# Designing a minibinder against an Rrf2 family transcriptional regulator

Aromatic rings and lysines make different demands on a binder. Rings favor close nonpolar cover, while a lysine offers a greasy stem and a charged tip that needs water or a polar partner. The largely helical site on our target, a bacterial Rrf2 family transcriptional regulator, presents both.

Target sequence: MQISNATEYAIRAMLHLAANEGNGVLQISTISKAWNIPESFFRKVINNLTRTGLVFSSRGVHGGIMLAKPADQITLLDIIEATEGKIYLNKCLINSDMCDNIPWCSVHSVWGKVQKAFNDILKSKTLKELVSEPEFKTHYAYKVFKGKVILGETSS

Starting minibinder, 90 residues: QEEKEMRYYKALLDMMEEVRKHGLTAKDFEGLSDKEAQKVLDEVASKDPKAKKALAKLKKEAKAIGLKISAASVELIKSILELIEKIEKQ

Structure prediction before any mutation:
């Protein structure tokens, strides 16, 4: 199991929007440049995020995106489902037609517990909590503010 | 190179968190020169052993990436404090 590039880029974008919550729309190109995301691919990712109600997108010369919900109401699971759809860790969890042994299968019960833990962990953190972590703030500062170090080196 | 810069930004963030604990905001640095901003950081460090350690680490990492006059530009300090303030407000 591996998170797709679309999901990785969606998470980066959503964290960036959460760090700027309340500042209106942000330009798509600004976000894609900061996080080194191919812009044409990024626009496809944004379409999925808009379709699922996680972002608002505006068109035009100064078009951009913003969160459609407060950052404290958006989880990693929300973002993953917007880009991957529902994730089933085993086929037997999708529906009863996938395996005839479900009523007495001890392994099926284990898959159910793993699926619940997977979902619970991904629901346990909001975007607001994630952007508050020192590791995120450090990474954000490096990606967004790097040029300001260079400008300060030569003064006085 | 990238690893050195990441260490610098971590040290800067740590120091700015200490600065914020002393009641300073991005607005308090507006209009200051880089040298004046450095004096504010030195003053915070003089009052608090934790801030003193954070500033020493920041100065070390700044030197490692080639900064000579101050540990950070005033513009960068304001940007980091604004980031912290924005996230705390949410």
């Amino acid at each position: 199991m591996q998170i797709s590039n679309a999901t990785e880029y969606a998470i980066r974008a959503m964290l960036h929007l959460a760090a700027n919550e309340g500042n209106g729309v942000l330009q798509i190109s600004t976000i894609s440049k900061a996080w080194n995301i191919p812009e044409s691919f990024f626009r496809k990712v944004i379409n999925n995020l808009t379709r699922t109600g996680l972002v608002f997108s505006s068109r035009g010369v100064h078009g951009g995106i913003m969160l459609a919900k407060p950052a404290d109401q958006i989880t990693l699971l929300d973002i993953i489902e917007a880009t991957e759809g529902k994730i089933y860790l085993n086929k037997c969890l999708i529906n009863s037609d996938m395996c005839d042994n479900i009523p007495w299968c001890s392994v099926h019960s284990v898959w159910g517990k793993v699926q619940k833990a997977f979902n619970d962990i991904l629901k346990s953190k909001t975007l607001k909590e994630l952007v508050s972590e020192p590791e995120f703030k450090t990474h954000y500062a490096y990606k967004v503010f790097k040029g300001k170090v260079i400008l300060g080196e030569t003064s006085s | 190179q990238e690893e050195k810069e990441m260490r610098y930004y971590k040290a800067l963030l740590d120091m700015m968190e200490e600065v914020r604990k002393h009641g300073l905001t991005a607005k308090d640095f507006e209009g200051l020169s880089d040298k004046e901003a450095q004096k504010v950081l030195d003053e915070v460090a003089s009052k608090d052993p934790k801030a003193k350690k954070a500033l020493a680490k920041l100065k070390k990492e700044a030197k490692a990436i080639g900064l000579k006059i101050s540990a950070a530009s005033v513009e960068l300090i304001k940007s980091i404090l604004e980031l912290i303030e924005k996230i705390e407000k949410q």

The structures and binding effects described here may be plausible, but all are computed and none is measured.

Each mutant is built from the best design so far, the baseline, and compared with it. Mutations always belong to the binder. Residues numbered above 90 belong to the target, and lower-numbered target residues are labelled as such.

## The surface around target Y142 and F145

We begin with L76M+S79G+L83A, on binder helix 4. L76 lies against target F145, K148 and V149, S79 touches F145 and hydrogen-bonds to K148, and L83 covers Y140 and F145. This mutant is predicted to be by far the weaker binder. It has no reliable bound model, but removing side-chain atoms around F145 and putting glycine in a helix could both be costly.

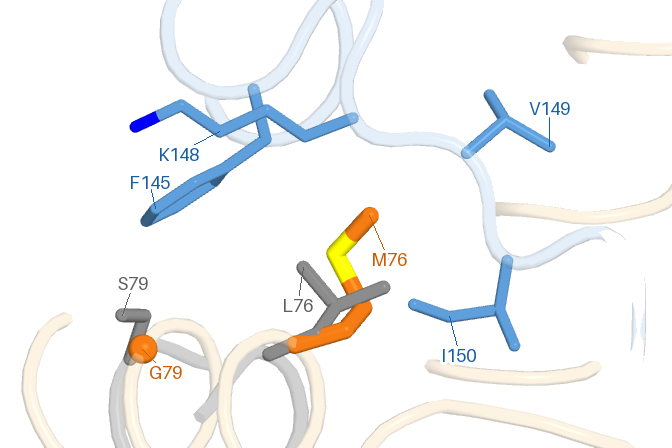
L76M and S79G near target F145, K148 and V149, with old side chains in gray, new ones in orange and target residues in blue. Dashes in these pictures mark polar contacts in a single prediction; only those that persist from model to model count as bonds in the text.

In E2R+Y9E+Q90R, the original E2 rests on target Y142. Y9 contacts A141, Y142 and V149 and hydrogen-bonds to the backbone of F145 and K146, while Q90 meets target A18, E21 and K128. The computed result is much weaker binding. The new contacts are uncertain, though a carboxylate seems a poor substitute for a ring in such nonpolar surroundings.

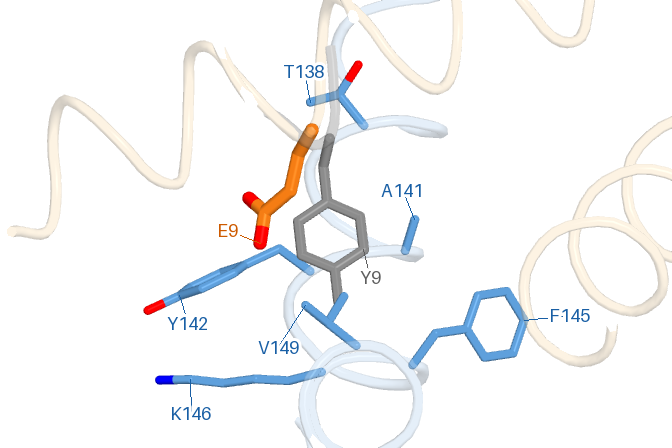
Y9E, laid onto the earlier pose, beside target A141, Y142, F145 and V149.

L13H+E75F+I80V changes a leucine against target K137, a glutamate that grazes K148 and an isoleucine on F145. The mutant is expected to bind far less avidly than the baseline. Without a dependable placement on the target, the contacts cannot tell us which mutation is responsible.

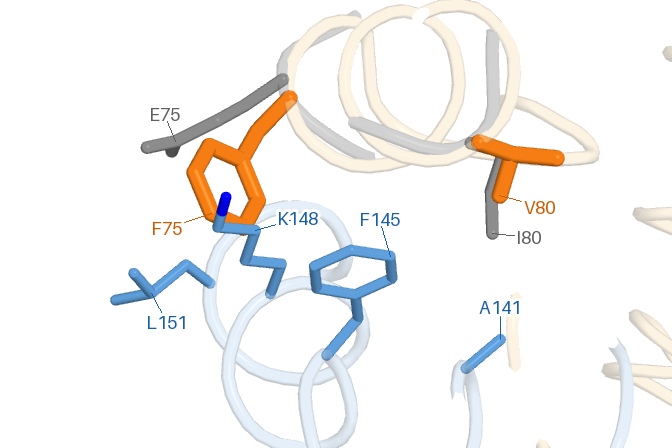
E75F and I80V, superimposed on the earlier pose, near target F145 and K148.

M6T+Y9N shortens two helix 1 residues: M6, which contacts target H139 and Y142, and Y9, whose ring lies among A141, Y142 and V149. The prediction is that this leaves the binder holding much less tightly. No trustworthy complex emerges, but smaller polar side chains would plausibly leave Y142 poorly covered.

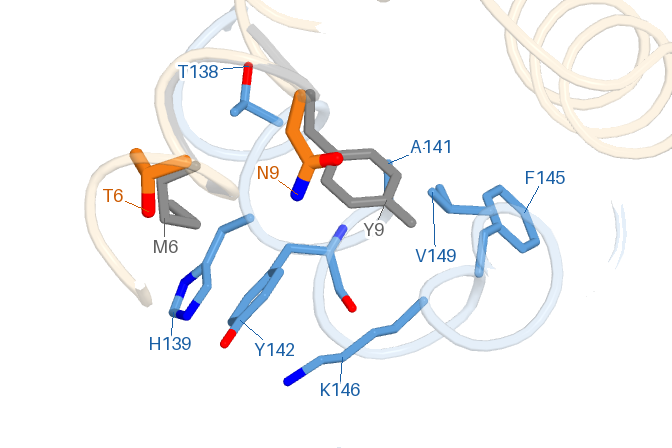
Y9N and M6T, laid onto the earlier pose, with target H139, Y142 and F145.

K10R+L76W alters a lysine that brushes target T138 and the leucine against F145, K148 and V149. Carrying both, the binder is predicted to bind far worse than the baseline. Its position is unresolved. Since K10R keeps the charge at a marginal contact, the bulk of tryptophan is the likelier problem.

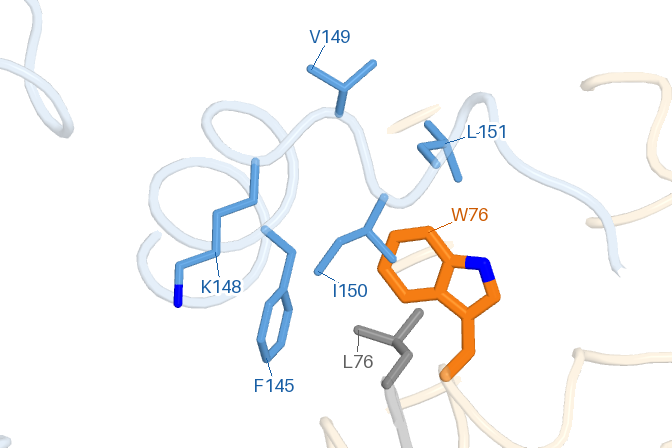
L76W beside target F145, K148 and V149.

Y9M+I80F replaces the tyrosine bonded to the backbone of target F145 and K146, and the isoleucine resting on F145. In the calculation, the pair renders the binder much less potent at binding. No clear arrangement results. Methionine cannot make the hydroxyl's hydrogen bonds, and phenylalanine may crowd F145. The starting design is still the baseline.

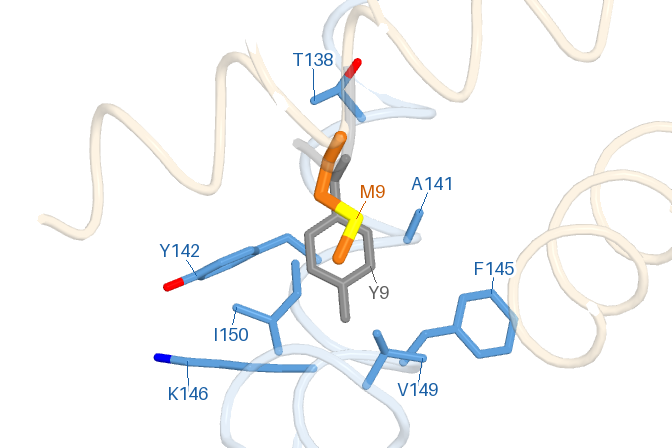
Y9M among target A141, Y142, F145, K146 and V149.

## Helix 4 and its neighbors on helix 1

I80V+I84L+K86N runs along helix 4. I80 touches target F145, I84 has no lasting partner, and K86 lies against target N20 and hydrogen-bonds to it. Built from the starting design, this mutant is the stronger binder in the prediction.

V80 still reaches F145, L84 now meets K137, and N86 hydrogen-bonds to the backbone of target A19 and E21, although binder Q90 loses its bond to the backbone of target A18. Leucine branches farther from the main chain than isoleucine, which may help it reach the lysine, and asparagine's amide suits exposed peptide groups. The credit cannot be divided, and all three mutations enter the baseline.

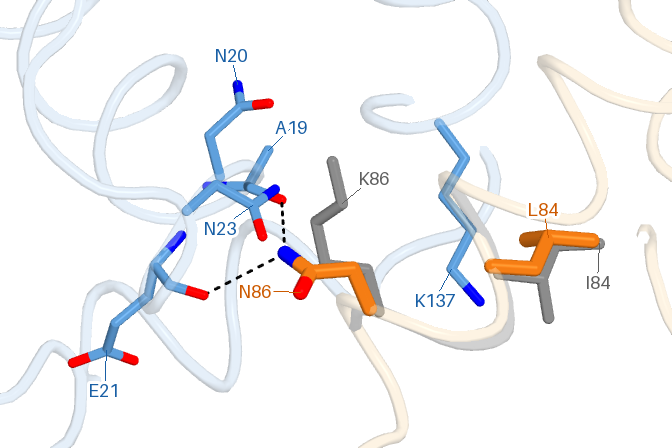
K86N and I84L with target A19, N20, E21 and K137.

E5D+L76A trims E5, which touches and hydrogen-bonds to target Y142, and L76, which contacts F145, K148 and V149. Computed binding is weaker. D5 stays against Y142 but loses the hydrogen bond, and A76 makes no stable contact. Both side chains appear too short for their former jobs.

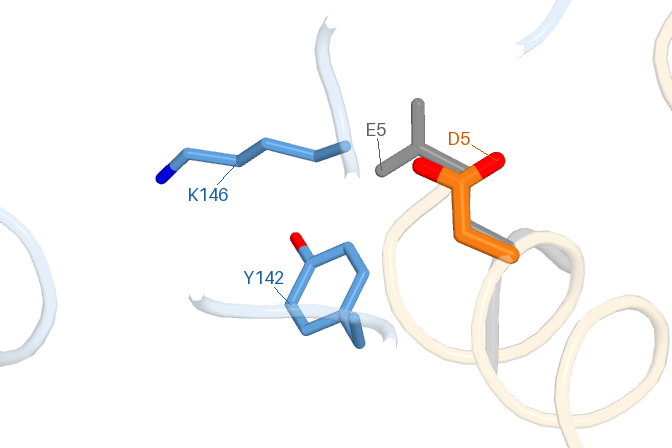
E5D near target Y142 and K146.

L13E+L83A replaces one leucine on target K137 and another on Y140 and F145. By prediction, the mutant should bind far less avidly than the baseline. It cannot be placed reliably. Any attraction between glutamate and K137 apparently fails to repay the loss of nonpolar surface at these positions.

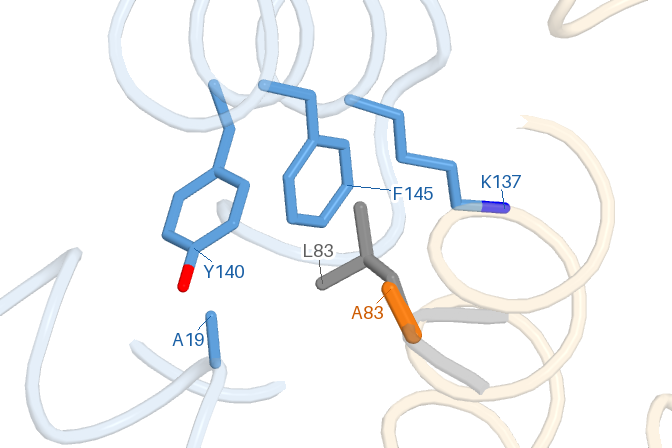
L83A, superimposed on the earlier pose, near target K137, Y140 and F145.

L13V+E88D shortens two partners of target K137: L13 leans on it, and E88 forms a salt bridge with it. The model suggests that this leaves the binder holding more tightly. V13 keeps the contact with K137, whereas D88 has no persistent target partner.

Losing a salt bridge does not explain a gain. The loss may simply be cheap, since exposed ion pairs compete with water and binder E17 also pairs with K137. Both mutations join I80V+I84L+K86N in the baseline.

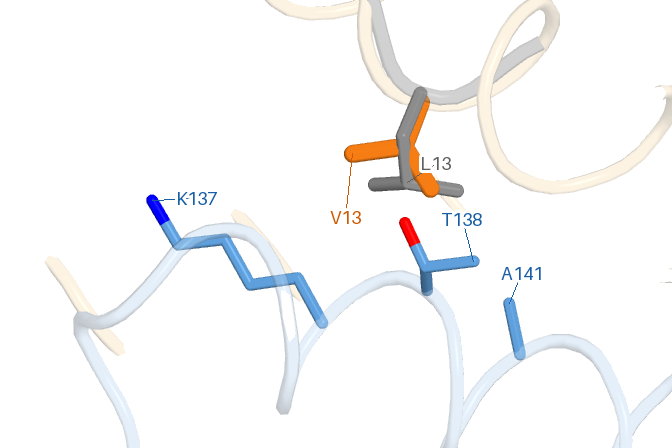
L13V beside target K137, T138 and A141.

## The rim and the aromatic center

H22N+A64K changes residues on helices 1 and 3 that make no regular contact with the target. With these mutations, the binder is expected to bind about like the baseline. Neither new side chain engages the target, which probably explains the indifference, and neither is kept.

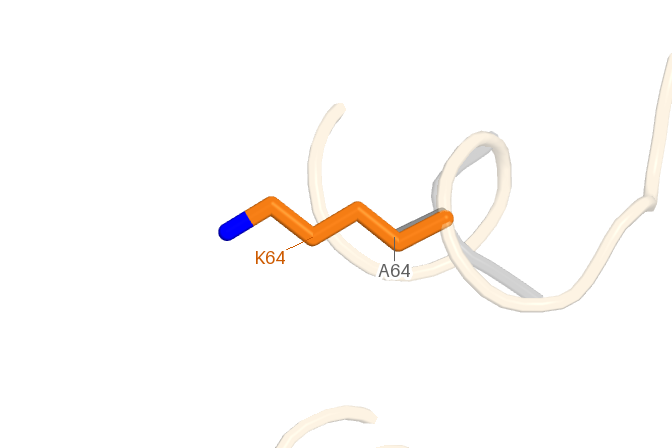
A64K, with no target residue close enough to be drawn.

S73A+L83M alters a loop serine that now only skims target K148, and the leucine over Y140 and F145. As modelled, the pair makes the binder neither clearly more nor less potent. A73 touches G152, M83 retains the aromatic contacts and adds K137, and binder I87 gains contact with target A19. Methionine seems an adequate substitute for leucine, but extra contacts need not bring extra affinity. The baseline stays.

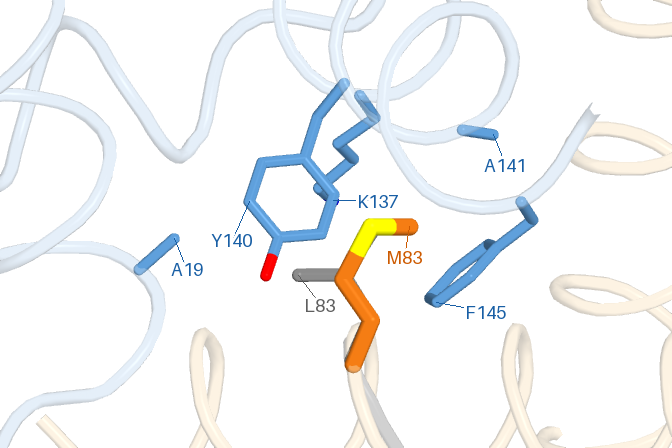
L83M with target A19, K137, Y140 and F145.

Next comes Y9N+L76M. In this baseline, Y9 lies against target A141, Y142, F145, K146 and V149 and bonds to the backbone of F145, while L76 contacts F145 and V149. The mutant is predicted to be much the weaker binder.

N9 retains only A141 and Y142 and loses the hydrogen bond. M76 keeps leucine's partners and adds K148, and binder K10 settles against T138. The lost contacts point toward position 9, although the mutations are not tested separately.

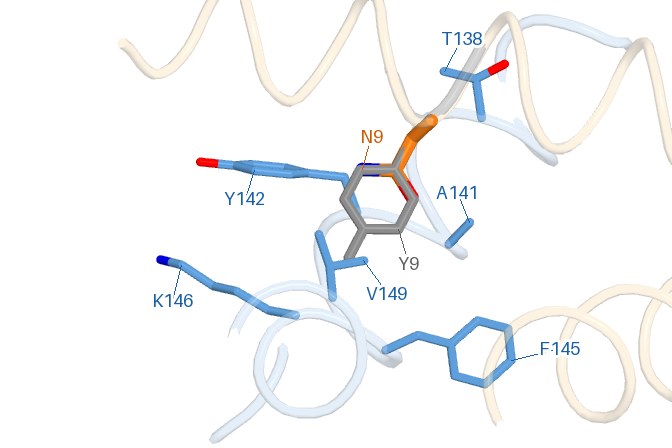
Y9N among target A141, Y142, F145, K146 and V149.

## The target lysines and the binder loop

E17S+D88Y replaces the glutamate that forms a salt bridge with target K137 and an aspartate with no fixed partner. The calculation gives weaker binding. S17 is out of contact, and binder L84 loses its hold on K137. Y88 hydrogen-bonds to K137 and the backbone of S132, and binder K89 bonds to the backbone of target E21. These gains may not compensate for leaving K137 without an acidic partner and with less nonpolar cover.

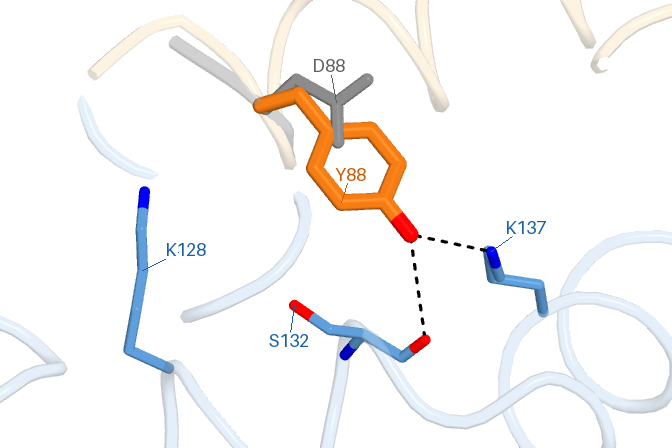
D88Y near target K128, S132 and K137.

L67H+L76T exchanges the loop leucine on target V149 and the helix 4 leucine on F145 and V149. The mutant is expected to bind much less avidly than the baseline. H67 only grazes E153, and T76 hardly reaches V149. The binder shifts, losing Y9's contact with K146, S79's bond to K148 and N86's bond to the backbone of target E21. Nonpolar cover around V149 may therefore help hold distant contacts in register.

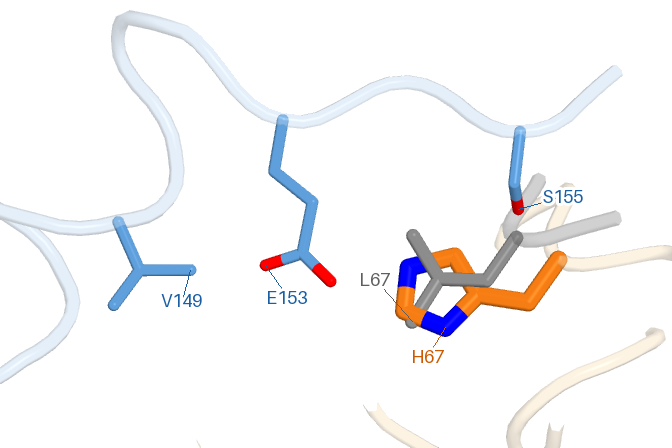
L67H near target V149, E153 and S155.

K57E+E82K+L83M reverses two charges that have no consistent target contact and replaces the leucine on Y140 and F145. Predicted binding remains about as tight as before. E57 and K82 stay unengaged, M83 again adds K137 to its aromatic partners, and binder I87 again reaches target A19. Position 83 seems to accept either long nonpolar side chain. These mutations are not carried forward.

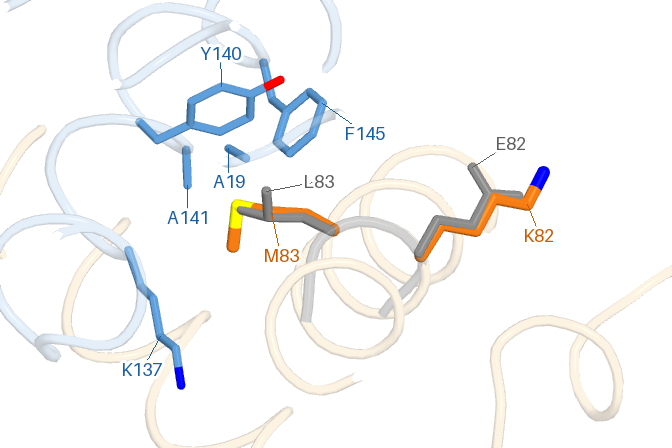
L83M and E82K with target A19, K137, Y140 and F145.

## The flanks of target Y142 and V149

E2V+I65Y+S73R changes E2, which rests on target Y142, along with I65 and S73, which lightly touch V149 and K148 respectively. Carrying these, the binder is computed to bind far worse than the baseline. V2 scarcely meets Y142, Y65 has no stable partner, and R73 lies against G152. Hydrogen bonds also disappear from binder E5, S79 and N86 to target Y142, K148 and E21 respectively. Such scattered losses suggest poorer seating overall, with no single mutation clearly at fault.

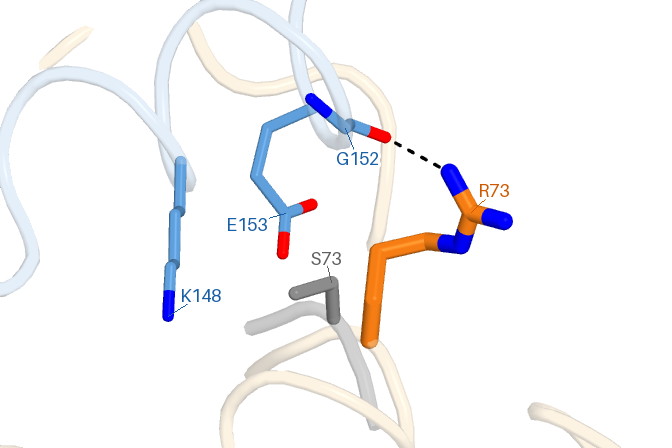
S73R beside target K148, G152 and E153.

E5M+Y9Q+L67Y replaces the glutamate bonded to target Y142, the tyrosine bonded to the backbone of F145, and the loop leucine on V149. Together they are predicted to render the binder far less potent at binding. No dependable complex is available, but the result fits the other mutants that lose the ring at position 9.

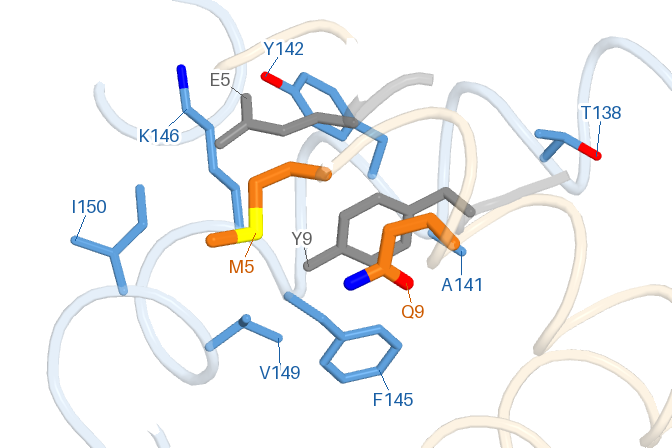
Y9Q and E5M with target Y142, F145, K146 and V149.

## The interface as a whole

The best design carries L13V+I80V+I84L+K86N+E88D and is predicted to bind far better than the starting design. Its interface is modelled with confidence, and in this model binder Q90 again bonds to the backbone of target A18.

Final sequence: QEEKEMRYYKALVDMMEEVRKHGLTAKDFEGLSDKEAQKVLDEVASKDPKAKKALAKLKKEAKAIGLKISAASVELIKSVLELLENIDKQ

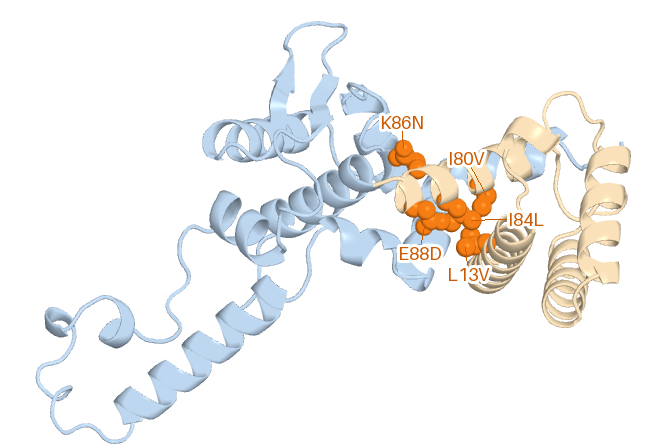
The final complex, with the target in pale blue, the binder in pale orange and side chains that differ from the start as orange spheres.

The predictions favor a fitted nonpolar surface over target Y140, Y142, F145 and V149. On the binder, this means tyrosine at 9, supplying both a ring and a hydrogen bond to the target backbone, leucines at 67 and 76, a modest aliphatic residue such as valine at 80, and leucine or methionine at 83. At the edges, E5 and S79 hydrogen-bond to target Y142 and K148.

Around target K137, the favored design combines nonpolar contacts from V13, L84 and I87 with the negative charge of E17. At the binder's C-terminal end, the amides of N86 and Q90 meet the backbone of target A18, A19 and E21.

The predictions argue against replacing Y9, cutting position 83 down to alanine, making position 76 tiny, polar or very bulky, and leaving K137 without an acidic partner. Because every mutant carries several mutations, these preferences are inferences, firmest where different combinations agree, as they do for the tyrosine at position 9.